# Tuning a nanobody against an ABC transporter substrate-binding protein

The starting design was a 112-residue nanobody modelled against an ABC transporter substrate-binding protein from *Corynebacterium belfantii*, possibly a single domain of it.

Target sequence: MRDDLKTRGEKVPAEQRPSAYVGGFLSKGHTGSRGTHGAYPPLAAIGANNVAAPAGNKAVTVDIEDLVNWNPDVVFLTASNMNMIRDDVAARPQLYDEVAAFHNGKLYSQLPYNFYGANSEIAIADAYYAGTVLAPEAFSDIDPVKKFDEITELFLGKKLYADFEAAGLTFGKVEL

Starting nanobody: EVQLVESGGGLVQAGGSLRLSCVASGISLKNSLLAWYRQPPGNERDWVATIIVKHLFYADSVKGRFTVSRDNAKNTLYLQMNSLEPEDTATYYCWDAKNNIWGQGTLVTVSS

Structure prediction before any mutation:
């Protein structure tokens, strides 16, 4: 699956790849969407242009000015932190409106993948979903829900998307 | 306000049992993705067990000894710990994935 993700990501020339950012990592309390990861594995797996790469290979909180200056085309937000993300955005509406992805509603979810030990299967599913957003032609045959169930059935013995959905954790466009 | 409050920790002799509780307020635990973690003294927080609605997952170190369950009527997550060993000594935390909320923890000390 990692080789498939890499091959699909390489179908988009580097100069044509949209810029991307992932938000909603918490390192300290109420960071909201300013918690990011410059080496976020789902984006790395598809060769995406992660604007937070200068922030390093650990989850960190960045200044809102960095996010405004990076101005990513697409923003991914962790589904496990939506209340804090909404609160952060609501507290700084003018600054977030300067970020094109927030202004234009190019906000999409990512599912948590470090909640039952270190496991890469949910991160692989996150990468496939991110690919459908960032490179729709290269991922045109991918249904993210079916792919998630295929992955979880293969590695965990059970199709788990319905259970994630019941817990309020879904792939999709985020409305703030 | 969403809160998780752990209880049931204490001192127990090796081979003994404890049952930990995690009571939720401000959210329903029905259809939730919930986990137990533990932090041994001076160490990093380690994953113990997860319940995803009806599916249960356990760390290898606790399989066969620990059982997770949920009582929806009491809005409470449980961790039944049997055959306790000194290596199980830790502060135990519950976690709700959707809200990314941790409890304050309950200390378990297993004496030899």
């Amino acid at each position: 699956m990692r080789d498939d993700l890499k091959t699909r990501g390489e179908k988009v020339p580097a100069e044509q790849r949209p810029s991307a950012y992932v938000g909603g990592f918490l390192s300290k309390g109420h960071t909201g969407s300013r918690g990011t990861h410059g080496a976020y594995p789902p984006l790395a797996a598809i060769g995406a242009n992660n604007v937070a790469a200068p922030a390093g290979n650990k989850a960190v909180t960045v200044d809102i000015e960095d996010l405004v200056n990076w101005n990513p085309d697409v923003v991914f937000l962790t589904a496990s932190n939506m209340n804090m993300i909404r609160d952060d955005v609501a507290a700084r509406p003018q600054l977030y409106d300067e970020v094109a992805a927030f202004h234009n509603g190019k906000l999409y979810s990512q599912l948590p993948y470090n909640f039952y030990g270190a496991n890469s299967e949910i991160a692989i599913a996150d990468a496939y979903y991110a690919g459908t957003v960032l490179a729709p032609e290269a991922f045109s045959d991918i249904d993210p829900v079916k792919k998630f169930d295929e992955i979880t059935e293969l590695f965990l013995g059970k199709k788990l998307y319905a259970d994630f959905e019941a817990a309020g954790l879904t792939f999709g466009k985020v409305e703030l | 306000e969403v809160q998780l409050v752990e209880s049931g920790g204490g001192l127990v002799q090796a081979g003994g049992s404890l049952r930990l509780s995690c009571v939720a307020s401000g959210i329903s635990l029905k259809n939730s993705l919930l986990a137990w973690y533990r932090q041994p003294p001076g160490n990093e927080r380690d994953w113990v067990a997860t319940i995803i609605v009806k599916h249960l997952f356990y760390a290898d170190s606790v399989k066969g000894r620990f059982t997770v369950s949920r009582d929806n009527a009491k809005n409470t997550l449980y961790l039944q710990m049997n055959s306790l060993e000194p290596e199980d000594t830790a502060t135990y935390y519950c976690w709700d994935a959707k809200n990314n909320i941790w409890g304050q923890g309950t200390l378990v000390t297993v004496s030899s």

Numbering runs sequentially along each chain, without an antibody scheme. All structures and effects described here were computed, not measured.

The nanobody's L33, T50, I52 and W95 gathered around a target loop bearing F115 and Y116, flanked by framework residues Y37 and W47. CDR1 and CDR2 also lay against the target helix carrying D163, F164 and A167, while CDR3 reached the target's L26, N83 and G168. Each candidate was compared with the best design so far, called the parent sequence.

## Candidate 1

Swapping S to M at position 32, V to H at 53 and F to I at 57 made the binder far less sticky in the prediction. S32 had grazed the target's A167, V53 had rested on D163, and F57 had brushed L160. No reliable binding arrangement emerged, so the loss could not be assigned to any one swap.

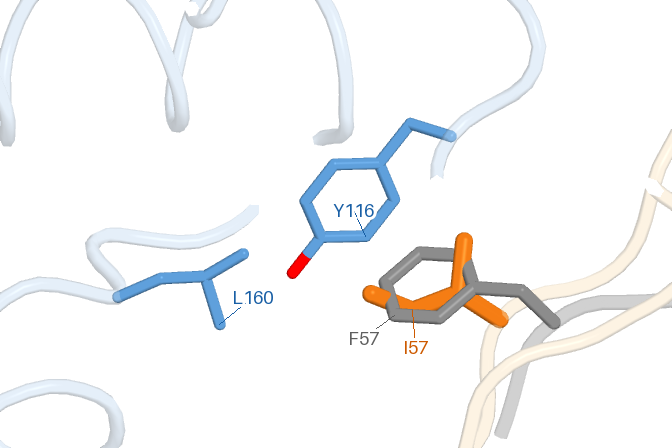
The swap F to I at 57 near target Y116 and L160, with the old side chain gray, the new one orange and target residues blue. The close-ups each come from a single predicted structure, whose polar contacts are dashed; the description keeps to bonds found in a majority of the models.

## Candidate 2

Once H to Q at position 55, W to F at 95 and K to L at 98 were made, the predicted interaction was severely undermined. H55 had hydrogen-bonded to the target's D163, W95 had leaned on F115, and K98 on G168. The smaller ring at 95 may have covered F115 poorly, but the modelled complex was too uncertain to tell.

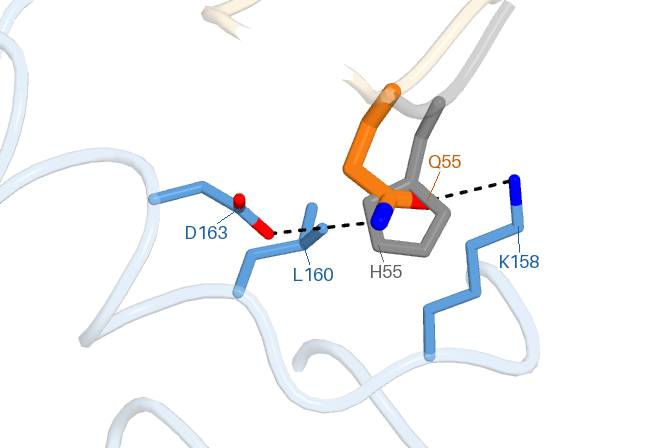
H to Q at 55, with target K158, L160 and D163.

## Candidate 3

With S to W at position 32 and T to V at 50, the binder was predicted to hold much more loosely, and could not be placed reliably. T50 had hydrogen-bonded to the backbone of target F115, which valine, similar in shape but lacking the hydroxyl, cannot do. Tryptophan may also have crowded CDR1.

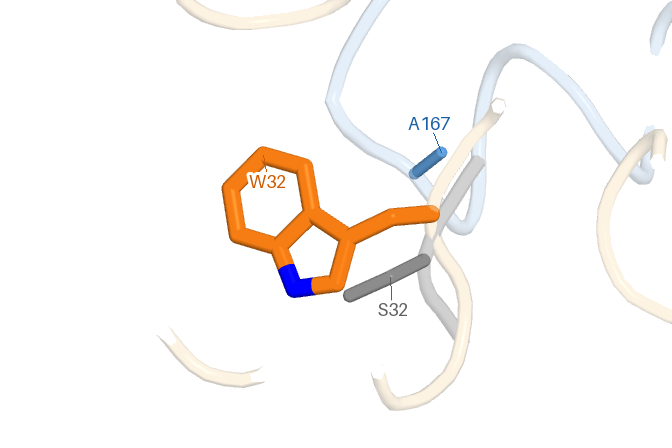
S to W at 32, with target A167.

## Candidate 4

The sequence containing N to L at position 31 and T to I at 50 bound far more weakly in the model, with no trustworthy placement. N31 had lain against the target's A166. Losing the hydroxyl at 50 again cast suspicion on that position, without isolating it.

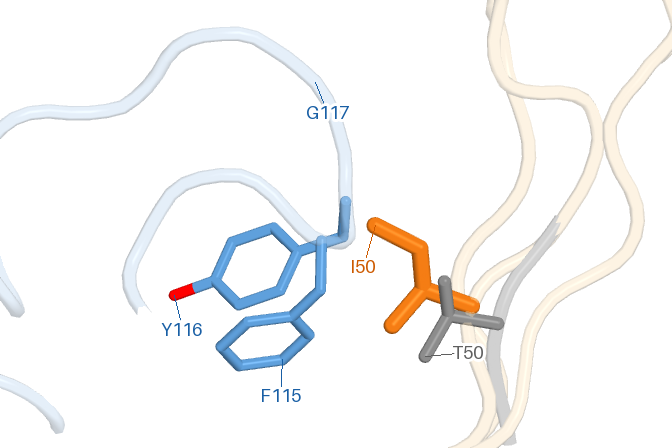
T to I at 50, laid onto the parent's pose, with target F115, Y116 and G117.

## Candidate 5

The swaps V to Y at position 53 and N to S at 99 were expected to weaken the complex greatly. V53 had sat against the target's D163, and N99 had hydrogen-bonded to N83. The variant's position was unresolved; a ring may have been too bulky beside the helix, or serine too short to reach N83.

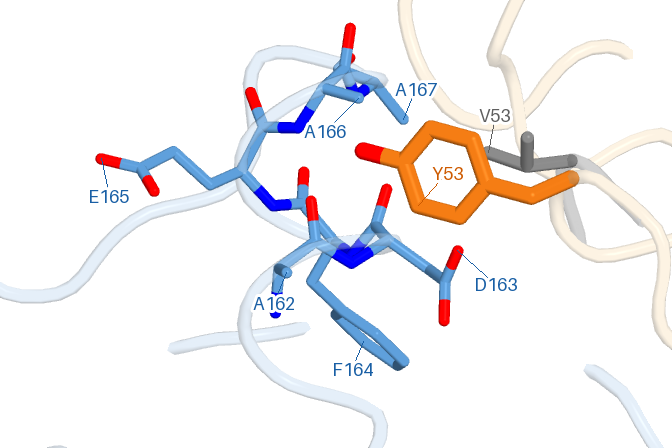
V to Y at 53, laid onto the parent's pose, with target residues A162 through A167.

## Candidate 6

Swapping I to P at position 52 rendered the binder far less sticky in the model, leaving no dependable complex. I52 had nestled among the target's F115, Y116 and F164. Proline probably gave up that hydrophobic reach, and its constrained backbone may have distorted CDR2.

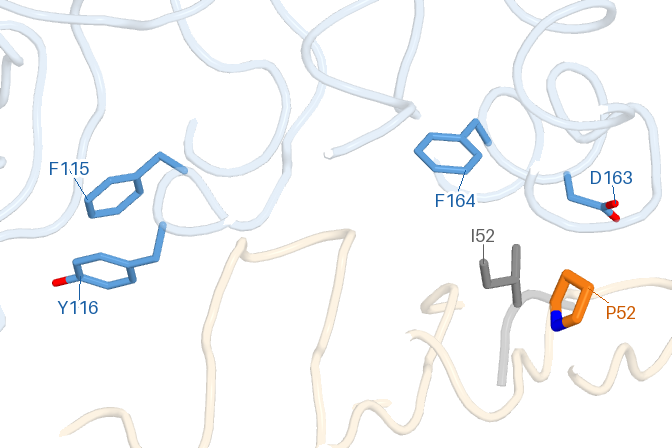
I to P at 52, with target F115, Y116, D163 and F164.

## Candidate 7

Once S to D at position 32 was made, the predicted interaction was roughly preserved. Aspartate, like serine, only skimmed the target's A167. Elsewhere, the binder's N100 gained contact with S80, while T50 and I52 lost contact with Y116. The starting design remained the parent sequence.

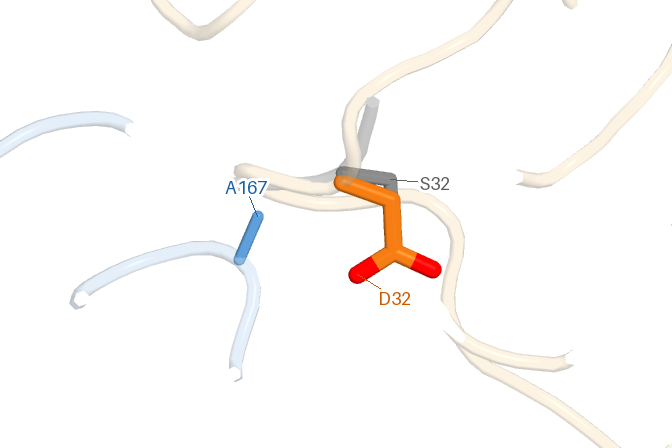
S to D at 32, with target A167.

## Candidate 8

With S to G at position 32, the binder was predicted to grip more tightly. The faint contact with target A167 was unchanged and did not explain the gain; glycine's backbone freedom may have helped CDR1 settle. This candidate became the parent sequence.

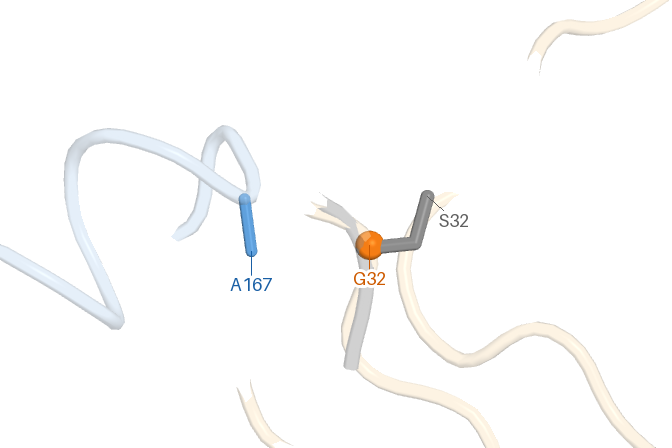
S to G at 32, with target A167.

## Candidate 9

The sequence containing V to Q at position 53 and H to N at 55 bound more tightly in the model. Q53 still rested on the target's D163, while N55 kept histidine's hydrogen bond to D163 and its packing against K158 and L160. Neutral amides plausibly suited this charged patch, though the unchanged contacts credited neither swap. Both were carried forward.

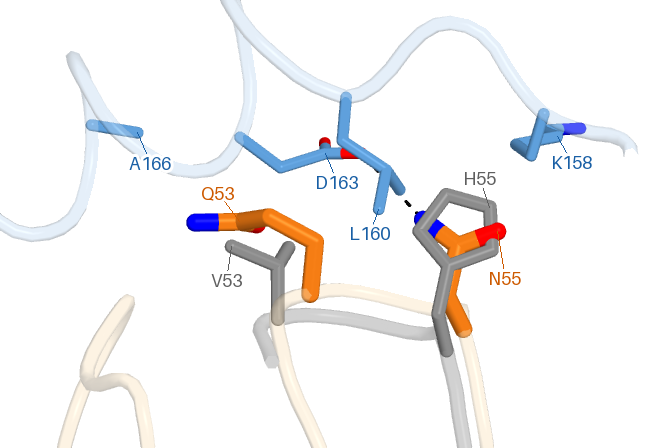
H to N at 55 and V to Q at 53, with target K158, L160, D163 and A166.

## Candidate 10

The swaps L to K at position 33, T to I at 50 and N to F at 99 were expected to weaken the complex sharply. No credible arrangement was found. L33 had occupied a hydrophobic patch formed by the target's F115, F164 and L169, probably a costly place for a charge. The other swaps removed the side chains that had hydrogen-bonded to F115 and N83.

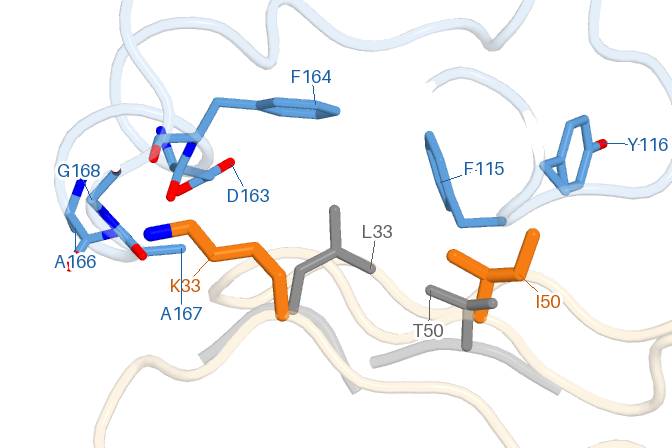
L to K at 33 and T to I at 50, laid onto the parent's pose, with target residues including F115, Y116 and F164.

## Candidate 11

Swapping L to M at position 33, I to L at 52 and N to D at 99 left predicted stickiness about the same. M33 kept the target's F164 and L169 but lost F115, L52 matched isoleucine's contacts with D163 and F164, and D99 still hydrogen-bonded to N83. These conservative swaps were tolerated together but not adopted.

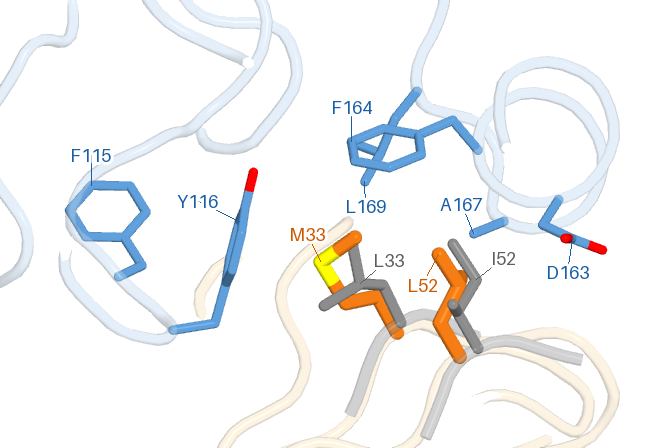
L to M at 33 and I to L at 52, with target residues including F115, F164 and L169.

## Candidate 12

Once N to D at position 99 was made alone, the computed interaction was essentially preserved. Either side chain can accept a hydrogen bond, and the one to target N83 persisted. The parent sequence kept asparagine.

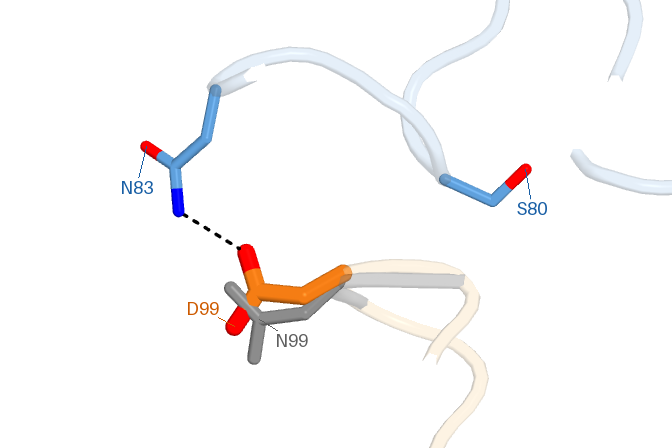
N to D at 99, with target S80 and N83.

## Candidate 13

With N to D at position 55, N to T at 99 and N to L at 100, the binder was predicted to hold more loosely. D55 formed a salt bridge with target K158 but lost the hydrogen bond to D163, which may have repelled it. T99 hardly reached N83. L100 traded a backbone hydrogen bond with S80 for one with N83, packing against S80, M82 and N83.

The binder also shifted, gaining contacts with the target's A59 and A167 but losing others with A166 and L169. The new contacts evidently did not compensate.

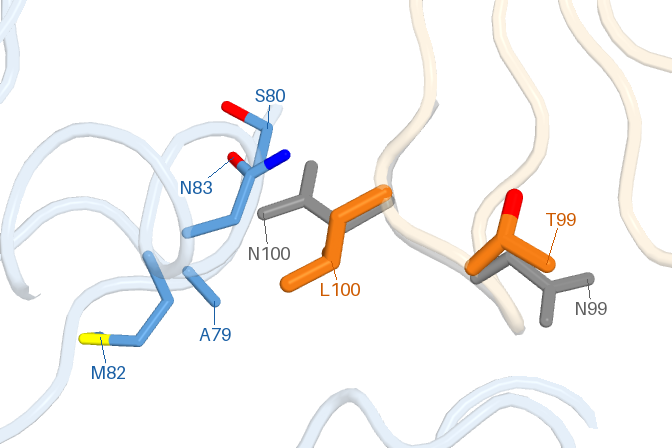
N to L at 100 and N to T at 99, with the old binder laid onto the new pose beside target A79, S80, M82 and N83.

## Candidate 14

The sequence containing L to M at position 33, L to H at 34 and Q to G at 53 bound more tightly in the model. M33 covered the target's F115, F164 and L169 as leucine had. Position 34 made no lasting target contact before or after, and G53 nearly let go of D163. Contacts did not explain the gain, though glycine may have eased CDR2 against the helix. This became the parent sequence.

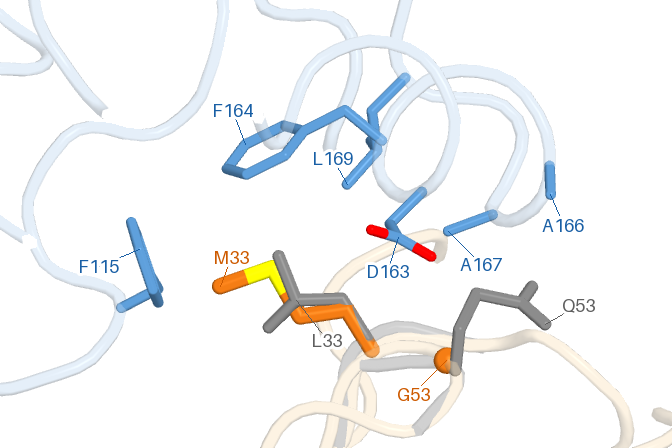
L to M at 33 and Q to G at 53, with target residues including F115, D163, F164 and L169.

## Candidate 15

The swaps I to L at position 52, K to D at 54 and A to V at 97 were expected to strengthen the complex. L52 retained the target's D163 and F164, D54 gave up lysine's slight touch on D163, and V97 brushed P112 as well as S80 and L169. The binder's N55 lost contact with L160. These small changes offered no clear cause, and all three swaps were kept.

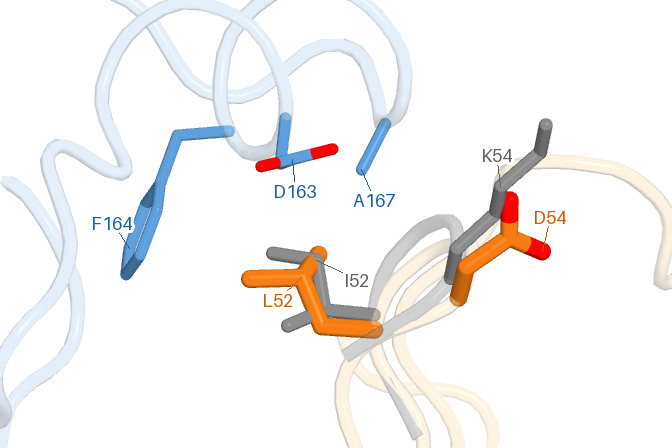
I to L at 52 and K to D at 54, with target D163, F164 and A167.

## What this target wants from a binder

Candidate 15 was the best overall, with a confidently modelled interface and predicted binding far stronger than at the start.

Final nanobody: EVQLVESGGGLVQAGGSLRLSCVASGISLKNGMHAWYRQPPGNERDWVATILGDNLFYADSVKGRFTVSRDNAKNTLYLQMNSLEPEDTATYYCWDVKNNIWGQGTLVTVSS

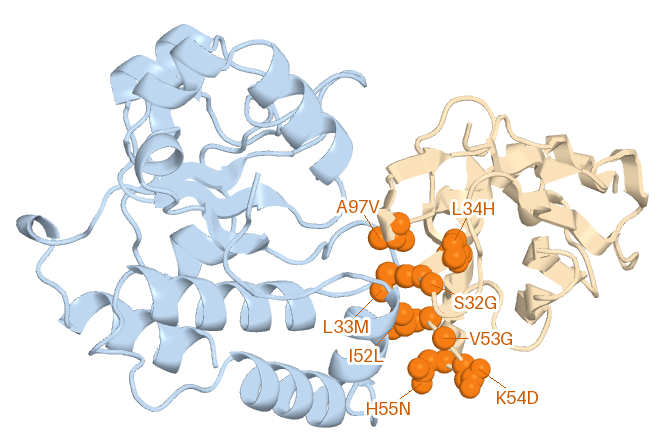
The final complex, with the target pale blue, the binder pale orange and side chains that differ from the start as orange spheres.

The predictions favored flexible hydrophobic side chains at binder positions 33 and 52, where methionine met the target's F164 and L169, and leucine met D163 and F164. At 55 they favored a neutral polar residue, with asparagine hydrogen-bonding to both K158 and D163. The binder's W47 against Y116 and G117, K98 against G168 and N100 against L26 completed the interface. Glycine was favored at 32 and, in combination, at 53.

The clearest swap to avoid was proline at 52. Bulky residues at 32 or 53, lysine at 33, aspartate at 55 and loss of threonine at 50 appeared only in candidates predicted to bind more weakly, but always alongside other swaps, so they remain suspects rather than proven causes.